Q: What surface does the binder cover?

A: An antibody Fv covers a helix and a neighbouring stretch of strand and loop on an iron-sulfur cluster biosynthesis protein from Pseudonocardiaceae. All structures and effects on binding here are computed, not measured.

Q: Here is the target: MLTVTDAAAEAINALSEAEGKGENGGLRFAVHAESEEGATLAVSVAAEPTDGDEVVTGNQGAQVFLDPQAALYLSDKVLDVQPDEQGQLNFAVVDQG

Here is the starting design, the first incumbent: VH: QVQLVQSGAEVKKPGASVKVSCKASGYSFTYYTIHWVRQAPGQRLEWMGWIQILLDSTKYSQKFQGRVTITRDTSASTAYMELSSLRSEDTAVYYCAGNFAWTLSGAHFLYWGQGTLVTVSS VL: DIQMTQSPSTLSASVGDRVTITCRASQSISNYLAWYQQKPGKAPKLLIYDASTLQSGVPSRFSGSGSGTEFTLTISSLQPDDFATYYCQQSNELPLTFGQGTKVEIK

Predicted complex (target, then binder):
């Protein structure tokens, strides 16, 4: 099952509020492309899950919505956040150590 | 509405330190990356460093490395910049500036504090 | 460090004039350029980011163009509120650097 760090959970809630998605909003992952090396995921802020999505809940009610293929690819991963060189935040999917 | 409100003007002697505060309102403080930028009288703007509030992560301009410390207090929605070993050439208006931390663009500053004049004189 | 050079340093113009300000980078910065307006005693105000994207709430008489090493800020019909100093800023790499400014004065 995908693990969501406290930092990522706070970031998801902040983005949902900023985009006007309300308290039921969350970060949605869907498979965009597949290859032998893995999958490319599409990421968006959504007001609600799509039918068939798995819902992962982080701290403070943060929600992640996963289409079935994304749920499979992310089952052993950690959702975190990292800054770039200019201090702008990006979500990062990393292996569990 | 997002506002950045800075502490008042300071007069310092060479060798002292100054700590300028920058209080954010309007949005959750963790949404911001706060940069510090200064402007000496009649001169261009000069970038000093940033703090990413959520992660408490910082980066400093090489010019100021070792003299500048940028911190935050999330319970007070406030960032701080401390500059040590002040010299007369540090006389400037110091700005905090920032944007929502999730922009897809290169760093640009939508929100600015009103500026804090720091005067360093003997 | 990427040096940003603006021209002209000072520009005298009348209300209604078309004003053009140029910013040159010492190496390519792609489109990672912002423009700011600053009035005396005030903080800068963002006008343009990503070279040509107009910030919300900024009058449409302002426009930006360019890529690579040469960029232009244009005011299509100068208004009394536009007399100020203008700065460009690159964000291609750290340290973030600003141009020396262009002061637009009433003729």
């Amino acid at each position: 099952m995908l693990t969501v760090t406290d930092a990522a959970a706070e970031a998801i809630n902040a983005l949902s509020e900023a985009e006007g998605k309300g308290e039921n909003g969350g970060l949605r992952f869907a498979v965009h492309a597949e290859s032998e090396e893995g999958a490319t995921l599409a990421v968006s802020v959504a007001a609600e899950p799509t039918d068939g999505d798995e819902v992962v809940t982080g701290n403070q009610g943060a929600q992640v919505f996963l289409d079935p293929q994304a749920a499979l690819y992310l089952s052993d991963k950690v959702l975190d956040v990292q800054p770039d060189e200019q201090g702008q935040l990006n979500f990062a999917v990393v292996d569990q150590g | 509405q997002v506002q950045l409100v800075q502490s008042g003007a300071e007069v310092k002697k060479p060798g002292a330190s100054v700590k300028v505060s920058c209080k954010a309102s309007g949005y959750s403080f963790t949404y911001y990356t706060i940069h510090w930028v200064r402007q000496a009288p009649g001169q261009r703007l000069e970038w000093m460093g940033w703090i990413q509030i959520l992660l408490d992560s910082t980066k400093y301009s090489q010019k100021f490395q070792g003299r500048v410390t940028i911190t935050r207090d999330t319970s007070a929605s406030t960032a701080y910049m401390e500059l040590s070993s002040l010299r007369s050439e540090d006389t400037a208006v110091y700005y905090c500036a920032g944007n929502f931390a999730w922009t897809l663009s290169g760093a640009h500053f939508l929100y600015w504090g009103q500026g804090t004049l720091v005067t360093v004189s003997s | 460090d990427i040096q940003m050079t603006q021209s002209p340093s000072t520009l005298s113009a009348s209300v209604g004039d078309r004003v053009t300000i140029t910013c040159r980078a010492s190496q390519s910065i792609s489109n990672y350029l912002a423009w700011y307006q600053q009035k005396p005693g005030k903080a800068p105000k963002l006008l343009i980011y990503d070279a040509s994207t107009l910030q919300s709430g900024v009058p449409s008489r302002f426009s930006g163009s360019g890529s690579g090493t040469e960029f232009t800020l244009t005011i299509s019909s100068l208004q009394p509120d536009d007399f100020a100093t203008y700065y460009c800023q690159q964000s291609n790499e750290l340290p973030l650097t600003f141009g020396q400014g262009t002061k637009v004065e009433i003729k």

Numbering runs sequentially along each chain. Heavy-chain Leu54 rests against target Glu10, Ala11 and Leu89, light-chain Ser91 hydrogen-bonds through its backbone to target Gln86, and light-chain Leu94 grazes target Glu85 and Gln86. Is predicted binding lower or higher after Leu54Tyr, Ser91Arg and Leu94Asp?

A: Much lower, with no reliable pose. Aspartate might repel target Glu85, but this trial cannot separate the changes.

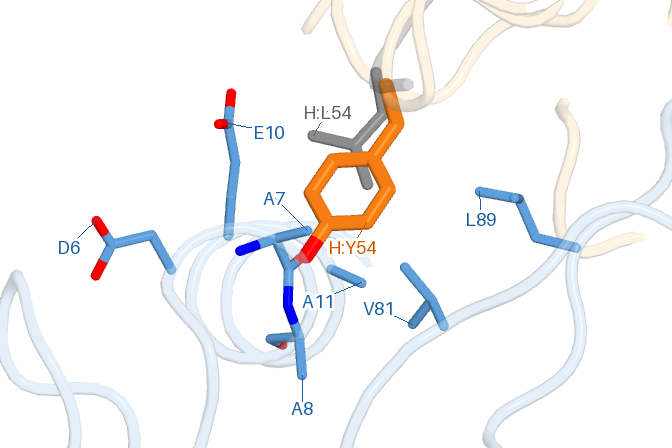
Heavy-chain Leu54Tyr is laid onto the earlier pose near target Glu10, Ala11 and Leu89, with the old side chain gray, the new orange and target residues blue. In every panel, a dashed line is a polar contact in that particular model; the text goes by what most predictions agree on, which may be fewer bonds.

Q: With only heavy-chain Leu54Lys, would the binder be expected to hold more firmly?

A: No, less firmly. The pose is uncertain, though a charge may be a poor substitute for leucine's nonpolar packing.

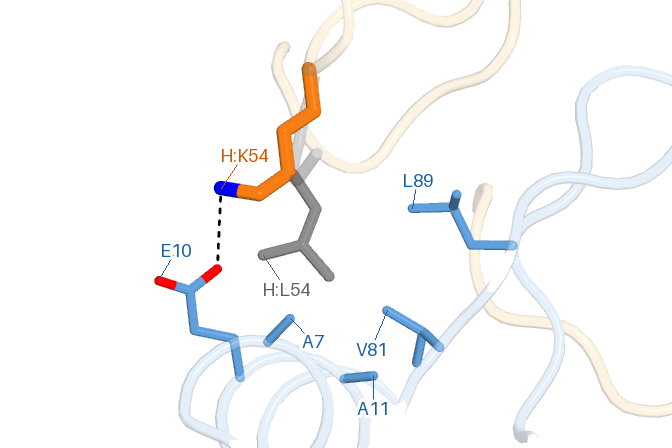
Heavy-chain Leu54Lys is shown with target Glu10, Ala11 and Leu89.

Q: Heavy-chain Tyr27 has no lasting target contact. If I introduce Tyr27Trp, does predicted binding go down?

A: No, it holds steady. Tryptophan only brushes target Ala18, probably too lightly to matter. The incumbent stays.

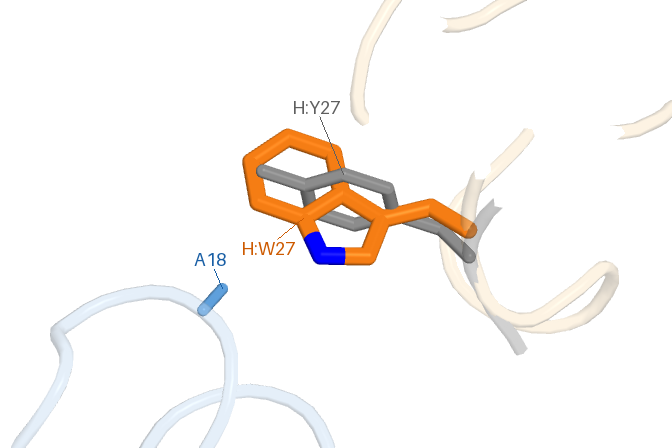
Heavy-chain Tyr27Trp is shown with target Ala18.

Q: Heavy-chain Ser105 hydrogen-bonds through its backbone to target Gln88, and Gly106 skims target Gln86 and Gln88. Is modelled binding lower or higher after heavy-chain Tyr27Arg, Ser105Ala and Gly106Ile?

A: Lower, and the pose is unresolved. Replacing flexible glycine could strain CDR-H3, though any of these changes may be responsible.

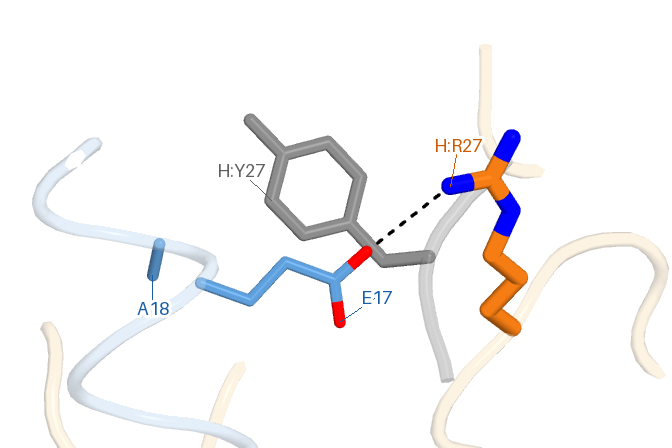
Heavy-chain Tyr27Arg is shown with target Glu17 and Ala18.

Q: Heavy-chain Gln52 lies against target Leu89. Would heavy-chain Gln52Phe, Leu54Trp and Ser105Leu give a firmer predicted hold?

A: No, a far weaker one, without a dependable pose. All three add bulk, so crowding is plausible.

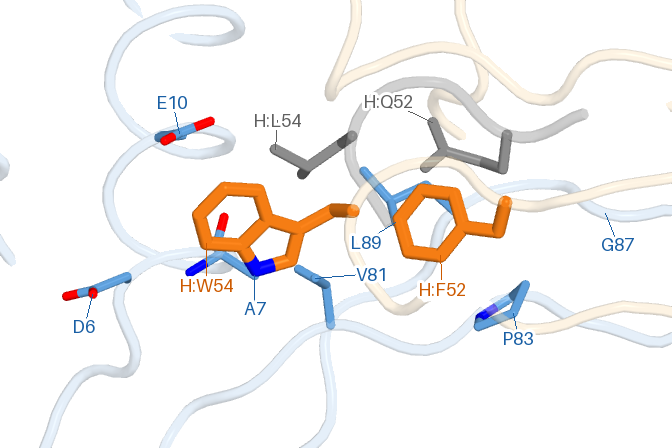
Heavy-chain Leu54Trp and Gln52Phe are shown with target Glu10, Val81 and Leu89.

Q: If I introduce heavy-chain Tyr27Met, does computed binding drop?

A: No, it is essentially unchanged, and the incumbent remains. Like tyrosine, methionine makes no persistent contact, suggesting a peripheral position.

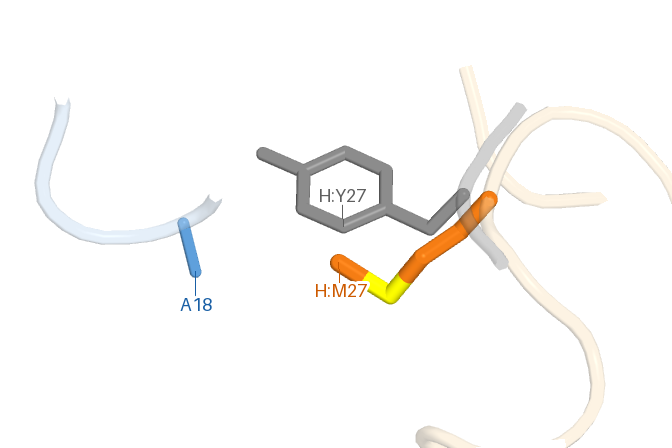
Heavy-chain Tyr27Met is shown with target Ala18.

Q: Heavy-chain Trp102 sits against target Ala11, Leu15, Val81, Leu89, Asn90 and Phe91. Is predicted binding lower or higher after Trp102Phe?

A: Higher, and this becomes the incumbent. Phenylalanine keeps target Ala11, Leu15, Leu89 and Phe91 while giving up Val81 and Asn90. A smaller ring with no polar nitrogen may fit this hydrophobic patch more comfortably.

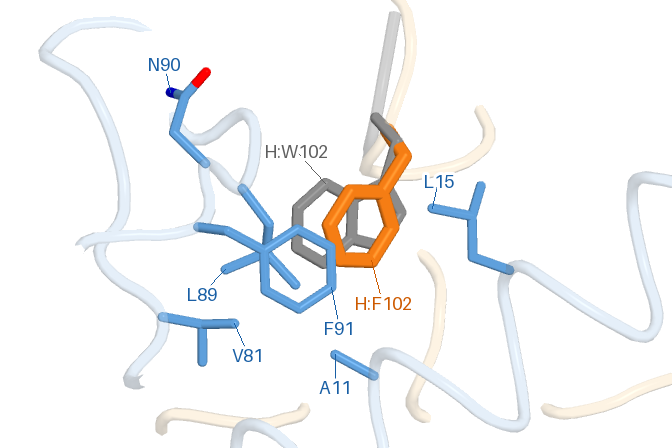
Heavy-chain Trp102Phe is shown with target Ala11, Leu15, Leu89 and Phe91.

Q: Heavy-chain Ala101 touches target Leu89, and their backbones hydrogen-bond. With Ala101Val, is the modelled grip firmer?

A: No, weaker. The backbone bond survives, but valine packs against target Gln88 instead. Despite gains elsewhere, heavy-chain Leu54 loses target Glu10, and heavy-chain Leu55 loses target Gln82 and Pro83. The branched side chain may shift how the binder sits.

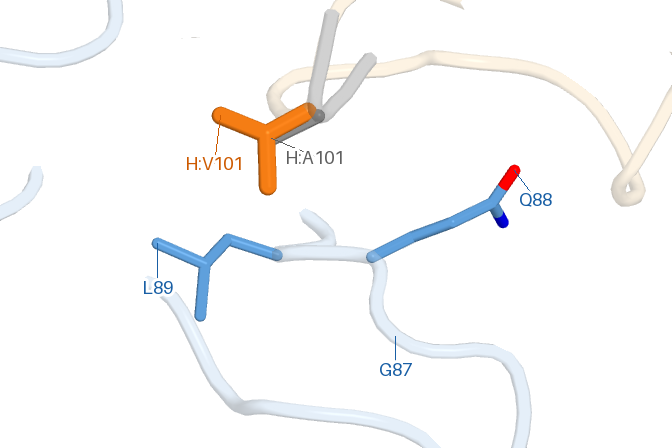
Heavy-chain Ala101Val is shown with target Gln88 and Leu89.

Q: Heavy-chain Thr33 rests on target Gly87 and hydrogen-bonds to its backbone. If I introduce Thr33Val, does predicted binding go down?

A: Yes, it drops. Valine has a similar shape and keeps the packing but loses the bond, so the hydroxyl probably matters.

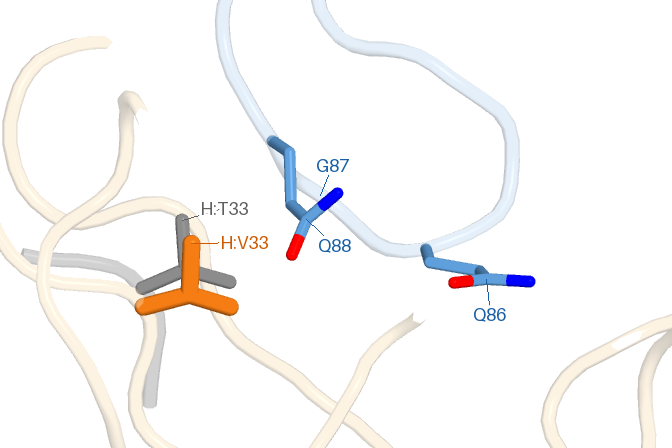
Heavy-chain Thr33Val is shown with target Gly87.

Q: In the incumbent, heavy-chain Leu54 contacts target Glu10 and Ala11. Is computed binding lower or higher after Leu54Lys on this background?

A: Much lower, although lysine forms a salt bridge with target Glu10. That pairing may not repay the lost packing and the cost of drawing a charge out of water.

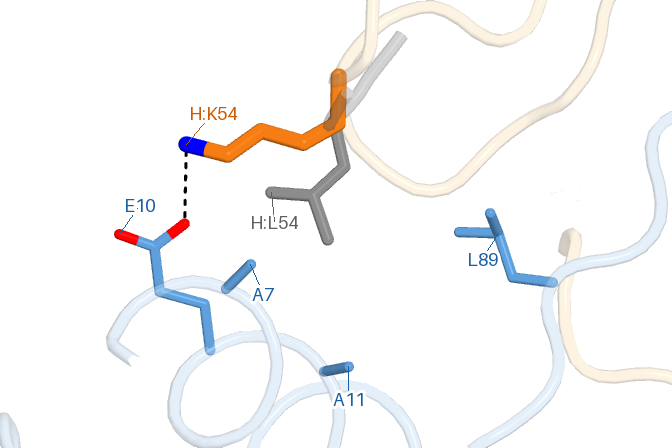
Heavy-chain Leu54Lys is shown with target Glu10 and Ala11.

Q: Heavy-chain Ser57 grazes target Pro83, while heavy-chain Thr103 hydrogen-bonds to target Gln88 through backbone and side chain. Would Ser57Thr and Thr103Ser, with heavy-chain Thr33Val, tighten the predicted hold?

A: No, they loosen it. Heavy-chain Thr57 still grazes, Ser103 keeps only the backbone bond, and Val33 again lacks its bond to target Gly87. That last loss may be explanation enough.

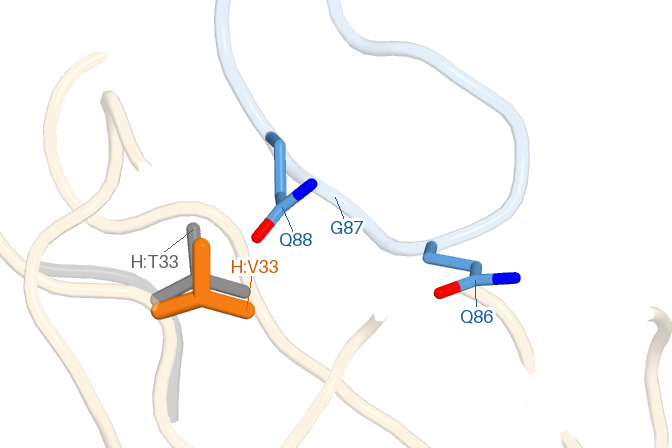
Heavy-chain Thr33Val is shown with target Gln86, Gly87 and Gln88.

Q: If I shorten heavy-chain Gln52, beside target Leu89, with Gln52Asn, does modelled binding fall?

A: Yes. Asparagine keeps that contact and adds a hydrogen bond to the backbone of target Gly87, so the contacts leave the decline unexplained.

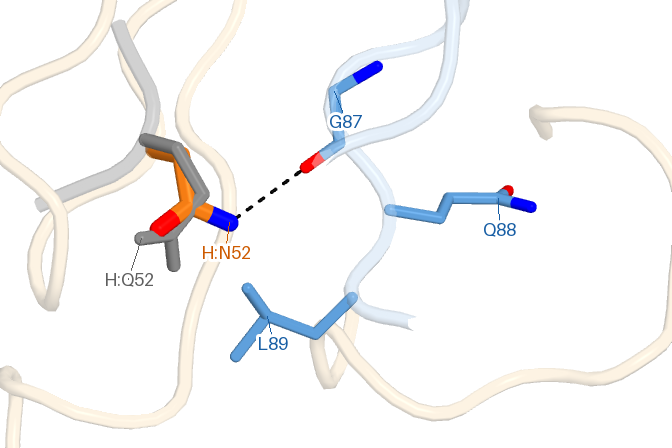
Heavy-chain Gln52Asn is shown with target Gly87 and Leu89.

Q: Heavy-chain Ala107 lies against target Gln86 and bonds to it through its backbone. Is predicted binding lower or higher after heavy-chain Ala101Val, Thr103Ser and Ala107Val?

A: Much higher, and all three join Phe102 in the incumbent. Heavy-chain Val101 packs against target Gln88 and Leu89, keeping its backbone bond, Val107 covers target Gln86 and Gln88, and Ser103 only skims target Gln88 and Asn90. Heavy-chain Tyr31 gains a hydrogen bond to target Glu10, and heavy-chain Gln52 one to target Gly87.

Since Val101 alone weakens predicted binding, context matters. The valines may enclose target Gln88 while serine makes room, but no single change can take the credit.

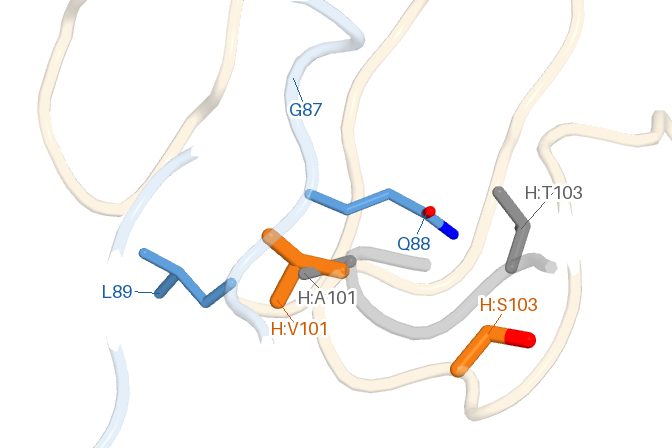
Heavy-chain Ala101Val and Thr103Ser are shown with target Gln88 and Leu89.

Q: Heavy-chain Phe100 presses against target Ala14, Leu15 and Ala18. With Phe100Tyr, is a firmer hold expected?

A: No, a far weaker one. Tyrosine only brushes target Leu15, Ala18 and Gln88, and the newly gained bonds to target Glu10 and Gly87 disappear. This nonpolar helix face probably accommodates a hydroxyl poorly.

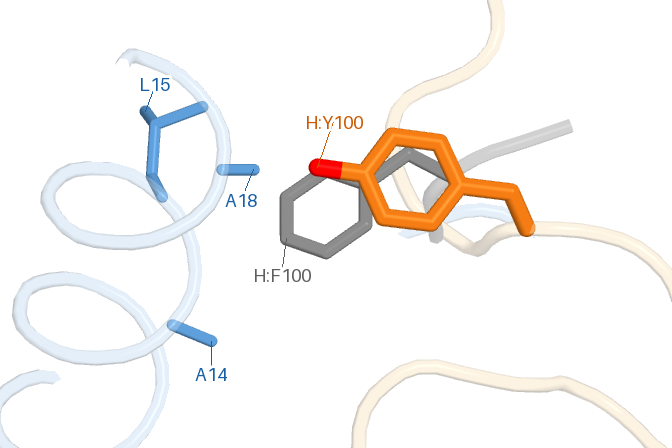
Heavy-chain Phe100Tyr is shown with target Ala14, Leu15 and Ala18.

Q: Light-chain Asn92 hydrogen-bonds through its backbone to target Gln86. If I combine Asn92Tyr with heavy-chain Gln52Asn and Val107Ala, does predicted binding go down?

A: Yes, sharply, leaving no trustworthy pose. Gln52Asn is already unfavorable alone, and alanine may cover target Gln86 and Gln88 less well, but each change's share is unknown.

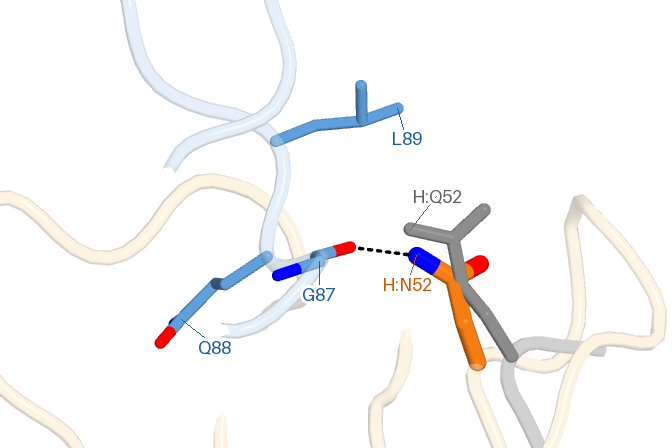
Heavy-chain Gln52Asn is shown with target Gly87, Gln88 and Leu89.

Q: Heavy-chain Trp50 spans target Glu85, Gln86 and Gly87, hydrogen-bonding to the Glu85 backbone. Is computed binding lower or higher after heavy-chain Trp50Phe, Ser103Arg and Ser105Gly?

A: Far lower, with the pose in doubt. Phenylalanine cannot donate that bond, though arginine's bulk or glycine's flexibility could also disturb CDR-H3.

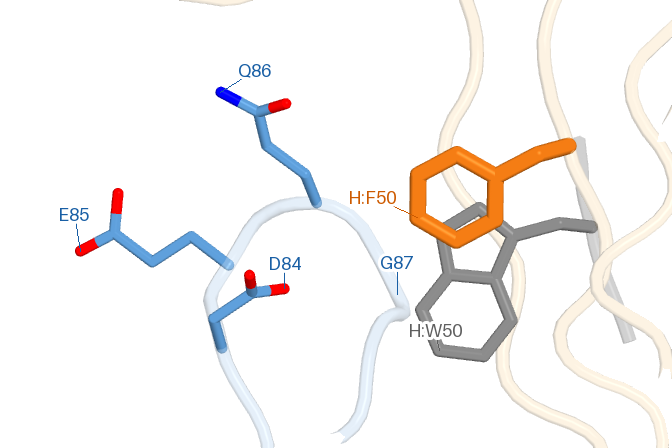
Heavy-chain Trp50Phe is shown with target Glu85, Gln86 and Gly87.

Q: Heavy-chain Tyr31 bonds to target Glu10 and leans on it and target Ala14. Would heavy-chain Tyr31Ala, Thr33Leu and Gln52Thr strengthen the predicted grip?

A: No, they weaken it greatly. Heavy-chain Ala31 scarcely reaches target Ala14, and Leu33 packs against target Gly87 and Gln88 without a hydrogen bond, while Thr52 keeps glutamine's contacts. Heavy-chain Trp50 and Lys59 lose their bonds to target Glu85, as does heavy-chain Asn99 to target Gln88. Together, the changes seem to unravel the polar network.

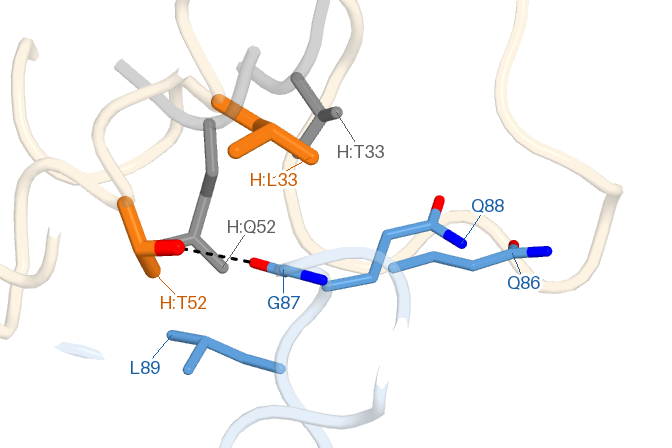
Heavy-chain Gln52Thr and Thr33Leu are shown with target Gly87, Gln88 and Leu89.

Q: Which design is best overall?

A: The one with heavy-chain Ala101Val, Trp102Phe, Thr103Ser and Ala107Val, predicted to bind far better than the start, with a confidently modelled interface.

Its sequence is: VH: QVQLVQSGAEVKKPGASVKVSCKASGYSFTYYTIHWVRQAPGQRLEWMGWIQILLDSTKYSQKFQGRVTITRDTSASTAYMELSSLRSEDTAVYYCAGNFVFSLSGVHFLYWGQGTLVTVSS VL: DIQMTQSPSTLSASVGDRVTITCRASQSISNYLAWYQQKPGKAPKLLIYDASTLQSGVPSRFSGSGSGTEFTLTISSLQPDDFATYYCQQSNELPLTFGQGTKVEIK

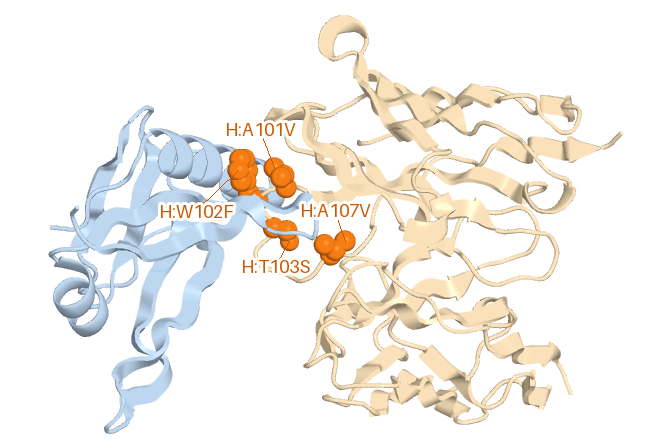
The whole final complex shows the target in pale blue, the binder in pale orange and side chains differing from the start as orange spheres.

Q: What does this target want from a binder?

A: The predictions favor nonpolar side chains against its helix and adjoining strands: phenylalanine at heavy-chain 100 and 102, and leucine at 54. Heavy-chain Leu104, never varied, lies against target Leu15, Leu27, Val43, Ser44 and Phe91. Heavy-chain Val101, Ser103 and Val107 are favored as a set around target Gln88.

Target residues Glu85 to Leu89 appear to need polar partners, notably heavy-chain Thr33's hydroxyl, Trp50's ring nitrogen, Gln52's amide and Lys59's charge, while heavy-chain Tyr31 bonds to target Glu10. Heavy-chain 27 offers little. The predictions argue against lysine at heavy-chain 54, tyrosine at 100, a nonpolar residue at 33 and asparagine at 52, even where the change brings a new salt bridge or hydrogen bond.